Redesigning a nanobody against a Bradyrhizobium cupin protein

The target is a cupin domain-containing protein from an unclassified Bradyrhizobium.

Target sequence: MMLLSQISCSKHTSPDMADQPRDIGPEEARTKGVSIEHNEMPNGEFRFRLKHDDGTAYIRTEATDSGGWQKSHYHRNVRETYIVQRGKMALAELVEGALKIRIFGPNEICTTEPNVSHNVYMYRNSVIHTVKHGEAGDSADRHSNPLLDEKTAHLDESDITRLETK

Starting nanobody, numbered sequentially along the chain: EVQLAESGGGLVEPGGSLRLSCAASGRTSSIAIMGWGRQAPGKQRELVATIYSDGTTRYVDSVKGRFTISRDNAKNTVYLQMNSLKPEDTAVYYCNAIVDLGGNQYLESWGQGTQVTVSS

Computed backbone of the complex, before any changes:
């Protein structure tokens, strides 16, 4: 109990201490609106998230051995930037009611627009990064789109691959 | 741009057959996938059959063994042969194409539809 005397009068801050980053624990991070949330999703994907209360986030997504579609949605304010780390992804969007598909390989990047419904197909064993950014909305920012889910449900990885090869 | 024109719809009795046609025009070399969807009254449109450029075909379970999709490349035309028709097949049938826009981008296009009615 002599350790309490390091009451450590702040006079002993060394230059090395001043140059070191200070660790922030989960509670302090939470007071700044930042939290971590990791999930295995119903479709089997692993998602590792750093989130802010304003609706922005970073997400690492790891696909299953079979790949698959996520869930369709749109945001009123938030943009989502996808970066393919490994493998491929397909982005399906509804543009004026028509299905549009874009396919991305390693190091390729795409950004969604507000109010445009989209879904993501993760090719098997793929890894993507997602950054949610822009003017963040409240909890009512995200809206599901079951119609796009239905349009995409028929397309598996072999179907999407055939689009590429023609 | 790709334009799709369906024909061949009509009234048929249960157990009967009908052949739908879809003529594609415009930038037909850009078509990656063609297919047929249908929309029954009060229901959402569903894709029922697809044919790829390599000749591969796919069907939803409810029509497997009864419907056959095929194409005539010389005429840029896709067909749907519908056999053993049931009242549940009553719908507007739409031709569908997915068009290659370049740069790994693809866009869906639909025709105007043709009515198929299966009833006694």
């Amino acid at each position: 109990m002599m350790l309490l005397s390091q009451i450590s009068c702040s006079k002993h801050t060394s230059p090395d201490m001043a140059d070191q980053p200070r660790d922030i624990g989960p509670e302090e991070a939470r007071t700044k609106g930042v939290s971590i949330e990791h999930n295995e999703m119903p479709n089997g994907e692993f998602r590792f998230r750093l989130k802010h209360d304003d609706g922005t986030a970073y997400i690492r997504t790891e696909a299953t051995d079979s790949g698959g579609w996520q869930k369709s949605h749109y945001h009123r304010n938030v943009r989502e930037t996808y970066i393919v780390q490994r493998g491929k992804m397909a982005l399906a969007e509804l543009v004026e009611g028509a299905l549009k598909i874009r396919i991305f390989g390693p190091n390729e990047i795409c950004t969604t627009e507000p109010n445009v419904s989209h879904n993501v197909y993760m090719y098997r064993n793929s890894v993507i990064h997602t950054v949610k950014h822009g003017e963040a909305g409240d909890s009512a920012d995200r809206h599901s789109n079951p119609l796009l889910d239905e349009k995409t449900a028929h397309l598996d990885e072999s179907d999407i691959t055939r689009l590429e090869t023609k | 741009e790709v334009q799709l024109a369906e024909s061949g719809g009509g009234l048929v009795e249960p157990g009967g057959s009908l052949r739908l046609s879809c003529a594609a025009s415009g930038r037909t070399s850009s078509i990656a996938i063609m297919g047929w969807g249908r929309q029954a009254p009060g229901k959402q449109r569903e894709l029922v059959a697809t044919i790829y450029s390599d000749g591969t075909t796919r069907y939803v379970d409810s029509v497997k063994g009864r419907f056959t999709i095929s194409r005539d490349n010389a005429k840029n035309t896709v067909y749907l042969q519908m056999n053993s028709l049931k009242p549940e097949d009553t719908a507007v049938y739409y031709c569908n194409a997915i068009v290659d826009l370049g740069g790994n981008q693809y866009l869906e296009s639909w025709g105007q539809g043709t009515q198929v009615t299966v009833s006694s």

All structures and binding outcomes here are computed predictions, and none has been measured experimentally.

Q: The binder's CDR2 residue Ser53 touches target Lys166, and Arg58 forms salt bridges with target Asp156 and Asp159. In CDR3, Tyr106 contacts target Ile101, Ile103 and Leu163. What do Ser53Arg, Arg58Tyr and Tyr106Phe do together?

A: Predicted binding is far weaker, and the starting design remains the incumbent. No reliable pose emerges. Losing the salt bridges while placing a positive charge near Lys166 may be responsible.

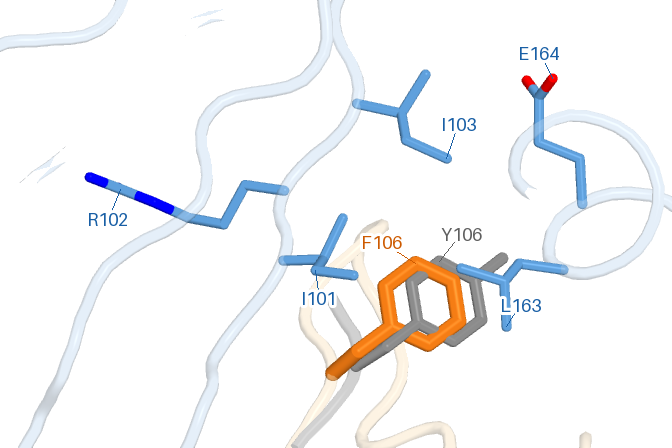
Tyr106Phe overlaid on the earlier pose near target Ile101, Ile103 and Leu163, with the old side chain gray, the new one orange and target residues blue. Only one of the repeated predictions is pictured each time, with dashes for its possible hydrogen bonds; the text follows the consensus of the predictions, so the two can differ.

Q: In CDR2, Tyr52 hydrogen-bonds to target Asp159 and rests against Arg162. How does Tyr52Lys fare alongside Arg58Thr, at the salt-bridging position?

A: The mutant underperforms badly in silico and is dropped. Its placement is uncertain, but lysine may be repelled by Arg162, and threonine cannot form salt bridges.

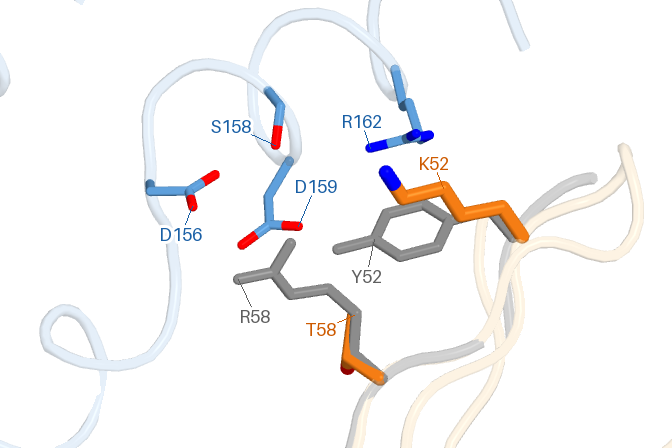
Tyr52Lys and Arg58Thr overlaid on the earlier pose near target Asp156, Asp159 and Arg162.

Q: CDR3's Ile98 touches target Leu163, whose backbone also hydrogen-bonds with binder Tyr106. What about Ile98Leu with Tyr106Phe?

A: The pair is predicted to improve binding and becomes the incumbent. Both residues contact Leu163, and Phe106 keeps the backbone bond to target Ile101, though the bond to Leu163 is gone. They may fit this hydrophobic patch better. Tyr106Phe alone therefore seems unlikely to explain the first mutant's result.

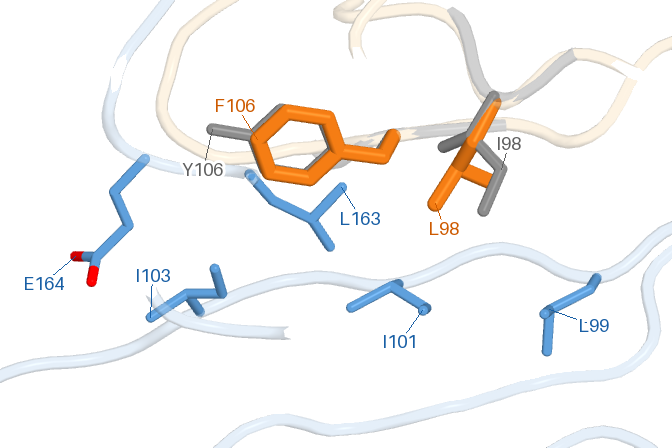
Ile98Leu and Tyr106Phe near target Leu99, Ile101, Ile103 and Leu163.

Q: CDR2's Asp54 forms a salt bridge with target Arg162, while CDR3's Asn104 pairs backbones with target Ile103. What follows from Asp54Asn and Asn104Trp?

A: They are expected to reduce affinity sharply and are not kept. There is no dependable pose. Neutralizing position 54 removes a charge attraction, and tryptophan may crowd the target's strand.

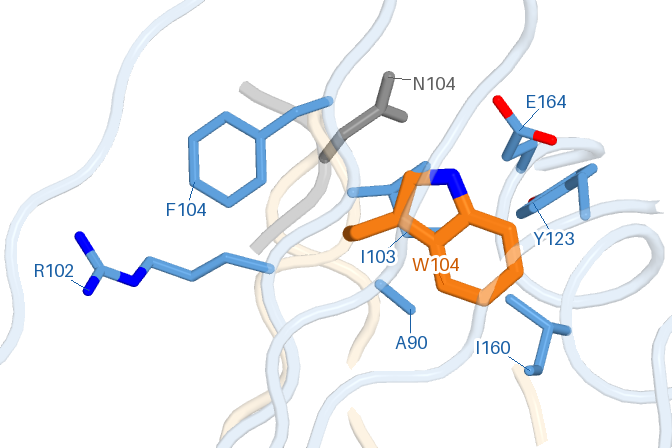
Asn104Trp overlaid on the earlier pose near target Arg102, Ile103 and Phe104.

Q: Binder Tyr52 and Arg58 both engage target Asp159, and CDR3's Asp100 touches target Lys166. How do Tyr52Phe, Arg58Lys and Asp100Glu perform?

A: This mutant outperforms the incumbent in silico and replaces it. Phe52 loses the hydrogen bond but still lies against Asp159 and Arg162. Lys58 keeps the Asp159 salt bridge and bonds to the backbone of target His154. Glu100 only grazes target Thr165, whose backbone now bonds with binder Asn104. Keeping ring and charge while adding these bonds may help, though no single replacement can be credited.

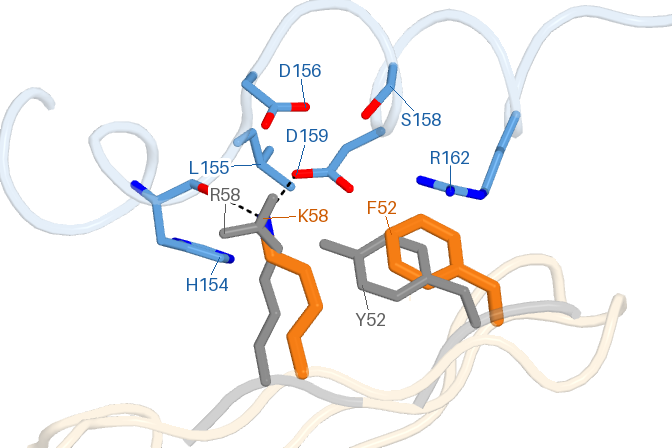
Tyr52Phe and Arg58Lys near target His154, Asp156, Asp159 and Arg162.

Q: CDR2's Thr56 leans on target Arg162, and Glu100 brushes Thr165. What happens with Thr56Tyr and Glu100Phe?

A: Predicted binding is essentially unchanged, so the incumbent stands. Tyr56 still touches Arg162 and Phe100 meets target Lys166, but Asn104 loses its Thr165 bond. Gains and losses may cancel.

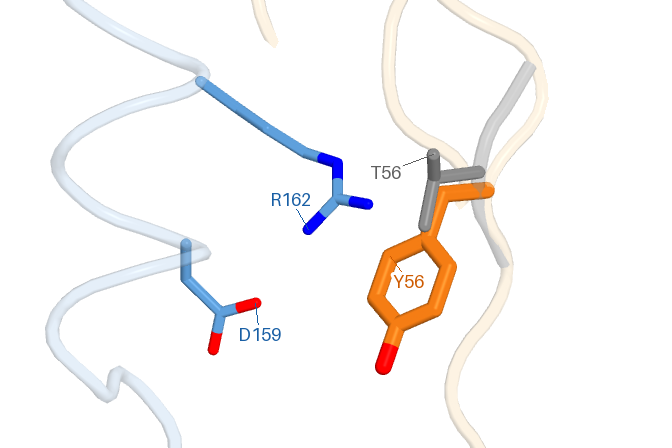
Thr56Tyr near target Asp159 and Arg162.

Q: CDR3's Leu101 skims target Lys100, and Asn104 bonds to the backbones of target Ile103 and Thr165. What is the effect of Leu101Thr with Asn104Asp?

A: The replacements are predicted to impair binding and are discarded. Thr101 makes no lasting contact. Asp104 holds Ile103 but loses Thr165, perhaps because it lacks asparagine's hydrogen-donating amide.

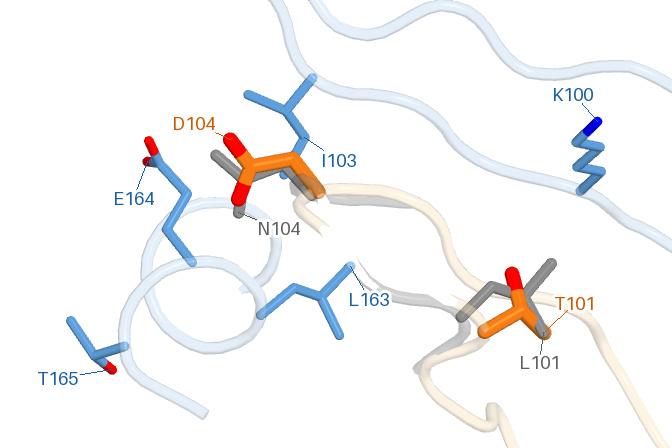
Leu101Thr and Asn104Asp near target Lys100, Ile103 and Thr165.

Q: Asp54 pairs with target Arg162, and Phe106 covers target Ile101 and Leu163. How do Asp54Glu and Phe106Ser compare?

A: Predicted binding is weaker, and the incumbent stays. Glu54 preserves the salt bridge, whereas Ser106 retains only the backbone bond to Ile101. Lost hydrophobic packing is the likelier cause.

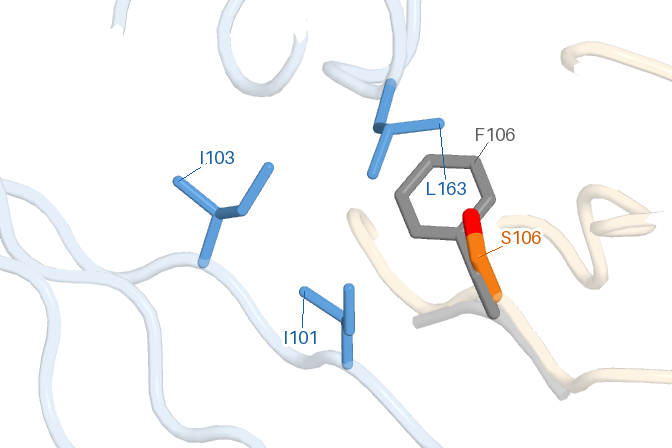
Phe106Ser near target Ile101, Ile103 and Leu163.

Q: Phe52 sits against target Asp159 and Arg162, and CDR3's Leu107 against target Lys100. What comes of Phe52Val with Leu107Arg?

A: A large reduction in affinity is expected, so neither is kept. The binder finds no convincing position. Valine offers less surface than a ring, and arginine could repel Lys100.

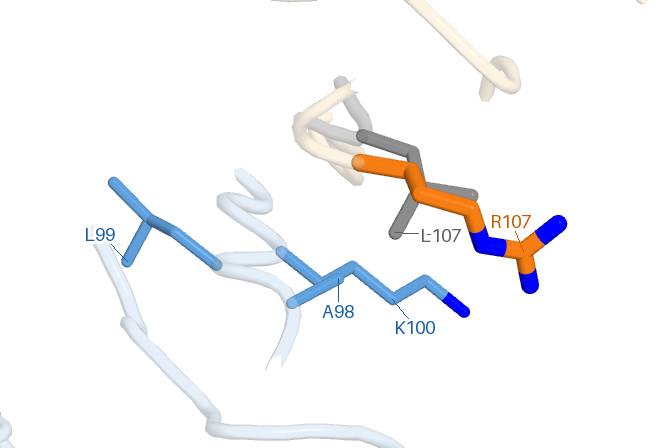
Leu107Arg overlaid on the earlier pose near target Ala98, Leu99 and Lys100.

Q: CDR1's Ile33 touches target Leu163, and CDR3's Gln105 touches target Arg102. What about Ile33Tyr and Gln105Met?

A: Together they are expected to enhance affinity, giving a new incumbent. Tyr33 keeps the Leu163 contact, and Met105 spans target Lys100 and Arg102, plausibly suiting their hydrocarbon stems. Binder Ser29 gains a bond to target Lys166, although Asn104 loses its Thr165 bond.

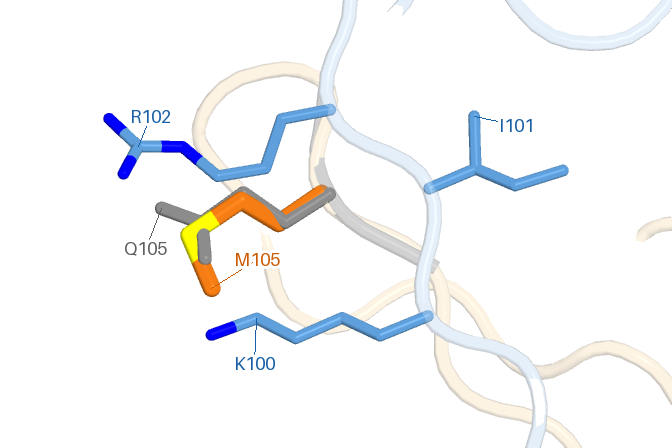
Gln105Met near target Lys100, Ile101 and Arg102.

Q: CDR1's Ser29 bonds through its backbone to target Lys166, Tyr33 meets Leu163, and Phe52 meets Asp159 and Arg162. How do Ser29Val, Tyr33Phe and Phe52Leu fare?

A: They underperform heavily in silico and are set aside. The pose moves, and binder Asn104 pairs with target Ile101 instead of Ile103. Phe33 adds contacts with target Leu155 and Asp159, but Val29 disengages and Leu52 holds only Arg162. Losing the ring at 52 may loosen the grip on the helix.

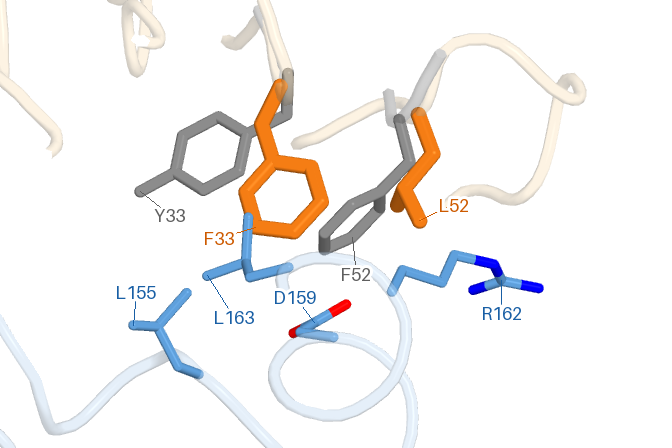
Tyr33Phe and Phe52Leu near target Leu155, Asp159, Arg162 and Leu163, with the old binder overlaid on the new pose.

Q: Leu98 contacts target Leu163, and Leu107 contacts target Lys100. What do Leu98Ile and Leu107Phe bring?

A: Predicted binding is much weaker, leaving the incumbent in place. No pose is trustworthy. Since the starting design accommodated Ile98, suspicion falls more on the bulky Phe107.

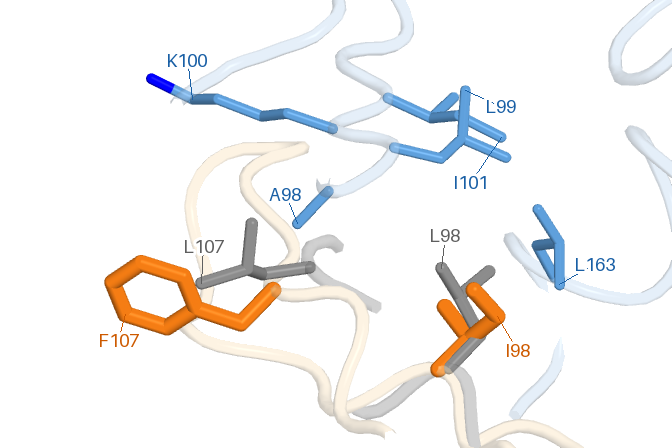
Leu98Ile and Leu107Phe overlaid on the earlier pose near target Leu99, Lys100 and Leu163.

Q: Phe52 lies on target Asp159 and Arg162, while Lys58 engages target His154, Asp156 and Asp159. What results from Phe52Tyr with Lys58Asn?

A: The pair is predicted to impair binding severely and is rejected. Both residues hydrogen-bond to Asp159, but the salt bridges vanish and Asn104 again slips to Ile101 as the pose shifts. Tyr52 was tolerated earlier, which points to the lost charge at 58.

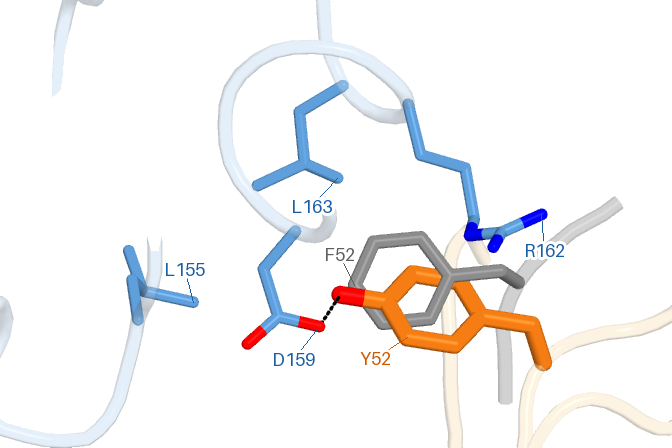
Phe52Tyr near target Asp159, Arg162 and Leu163.

Q: CDR1's Ile31 just reaches target Lys166, and Phe52 and Lys58 share target Asp159. How do Ile31His, Phe52Val and Lys58Ser perform?

A: The mutant underperforms by a wide margin in silico and is dropped. It has no credible pose, probably because both the ring and the positive charge are gone.

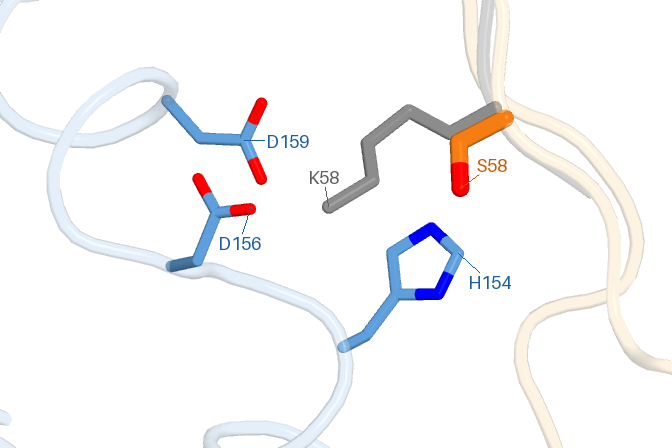
Lys58Ser overlaid on the earlier pose near target His154, Asp156 and Asp159.

Q: Tyr33 and Phe106 both touch target Leu163, and Phe52 touches Asp159 and Arg162. What about Tyr33Asn, Phe52Gly and Phe106Tyr?

A: They are expected to reduce affinity greatly, and the incumbent remains. In a displaced pose, Asn33 bonds to Arg162, Gly52 hardly touches it, and Tyr106 pairs backbones with target Leu99 instead of Ile101. Removing two rings from the helix contact likely matters more than restoring Tyr106.

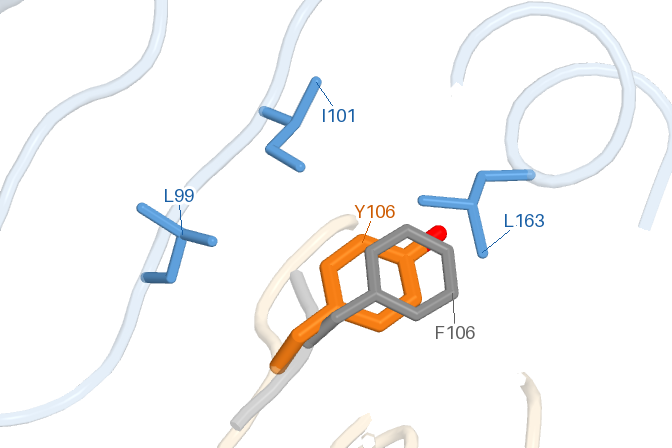
Phe106Tyr near target Leu99, Ile101 and Leu163, with the old binder overlaid on the new pose.

Q: Phe52 and Asp54 both contact target Arg162, the latter by a salt bridge. What happens with Phe52Asp and Asp54Leu?

A: Predicted binding is far weaker, and neither is kept. No reliable pose forms. Asp52 may be repelled by target Asp159, while Leu54 cannot balance Arg162's charge.

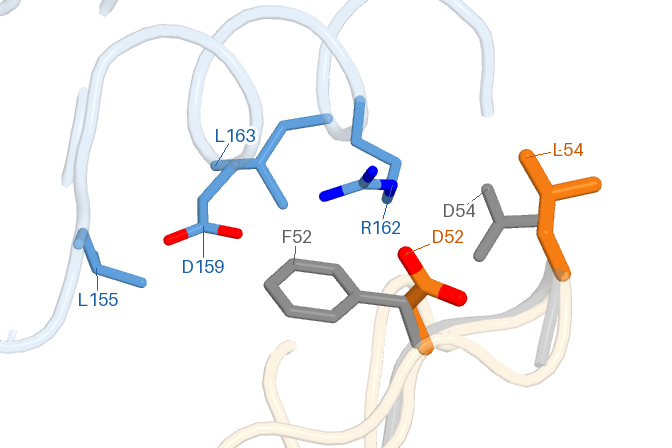
Phe52Asp and Asp54Leu overlaid on the earlier pose near target Asp159 and Arg162.

The best design carries Ile33Tyr, Tyr52Phe, Arg58Lys, Ile98Leu, Asp100Glu, Gln105Met and Tyr106Phe. Its modelled interface is confident, and its predicted binding is far stronger than the starting nanobody's.

Final sequence: EVQLAESGGGLVEPGGSLRLSCAASGRTSSIAYMGWGRQAPGKQRELVATIFSDGTTKYVDSVKGRFTISRDNAKNTVYLQMNSLKPEDTAVYYCNALVELGGNMFLESWGQGTQVTVSS

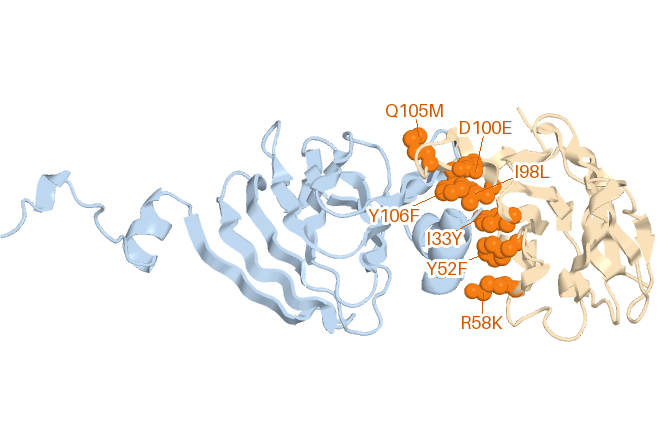
The final complex, with the target pale blue, the binder pale orange and side chains that differ from the start as orange spheres.

The predictions favor a binder that grips both a helix and a strand of this target. At the helix, they favor a positive residue at binder position 58 for target Asp156 and Asp159, an acid at 54 for Arg162, and an aromatic ring at 52 against Asp159 and Arg162. Target Leu163 suits hydrophobic surface from binder Tyr33, Leu98 and Phe106.

Along the strand, binder Asn104, Phe106 and Glu108 pair backbones with target Ile103, Ile101 and Leu99, and Glu108 also forms a salt bridge with target Lys151. Binder Met105 and Leu107 supply nonpolar contact with target Lys100, and Met105 with Arg102 too.

Because replacements came in groups, individual preferences are inferences. On that basis, the predictions argue against neutral residues at binder positions 54 or 58, nonaromatic residues at 52, serine at 106, tryptophan or aspartate at 104, and arginine or phenylalanine at 107.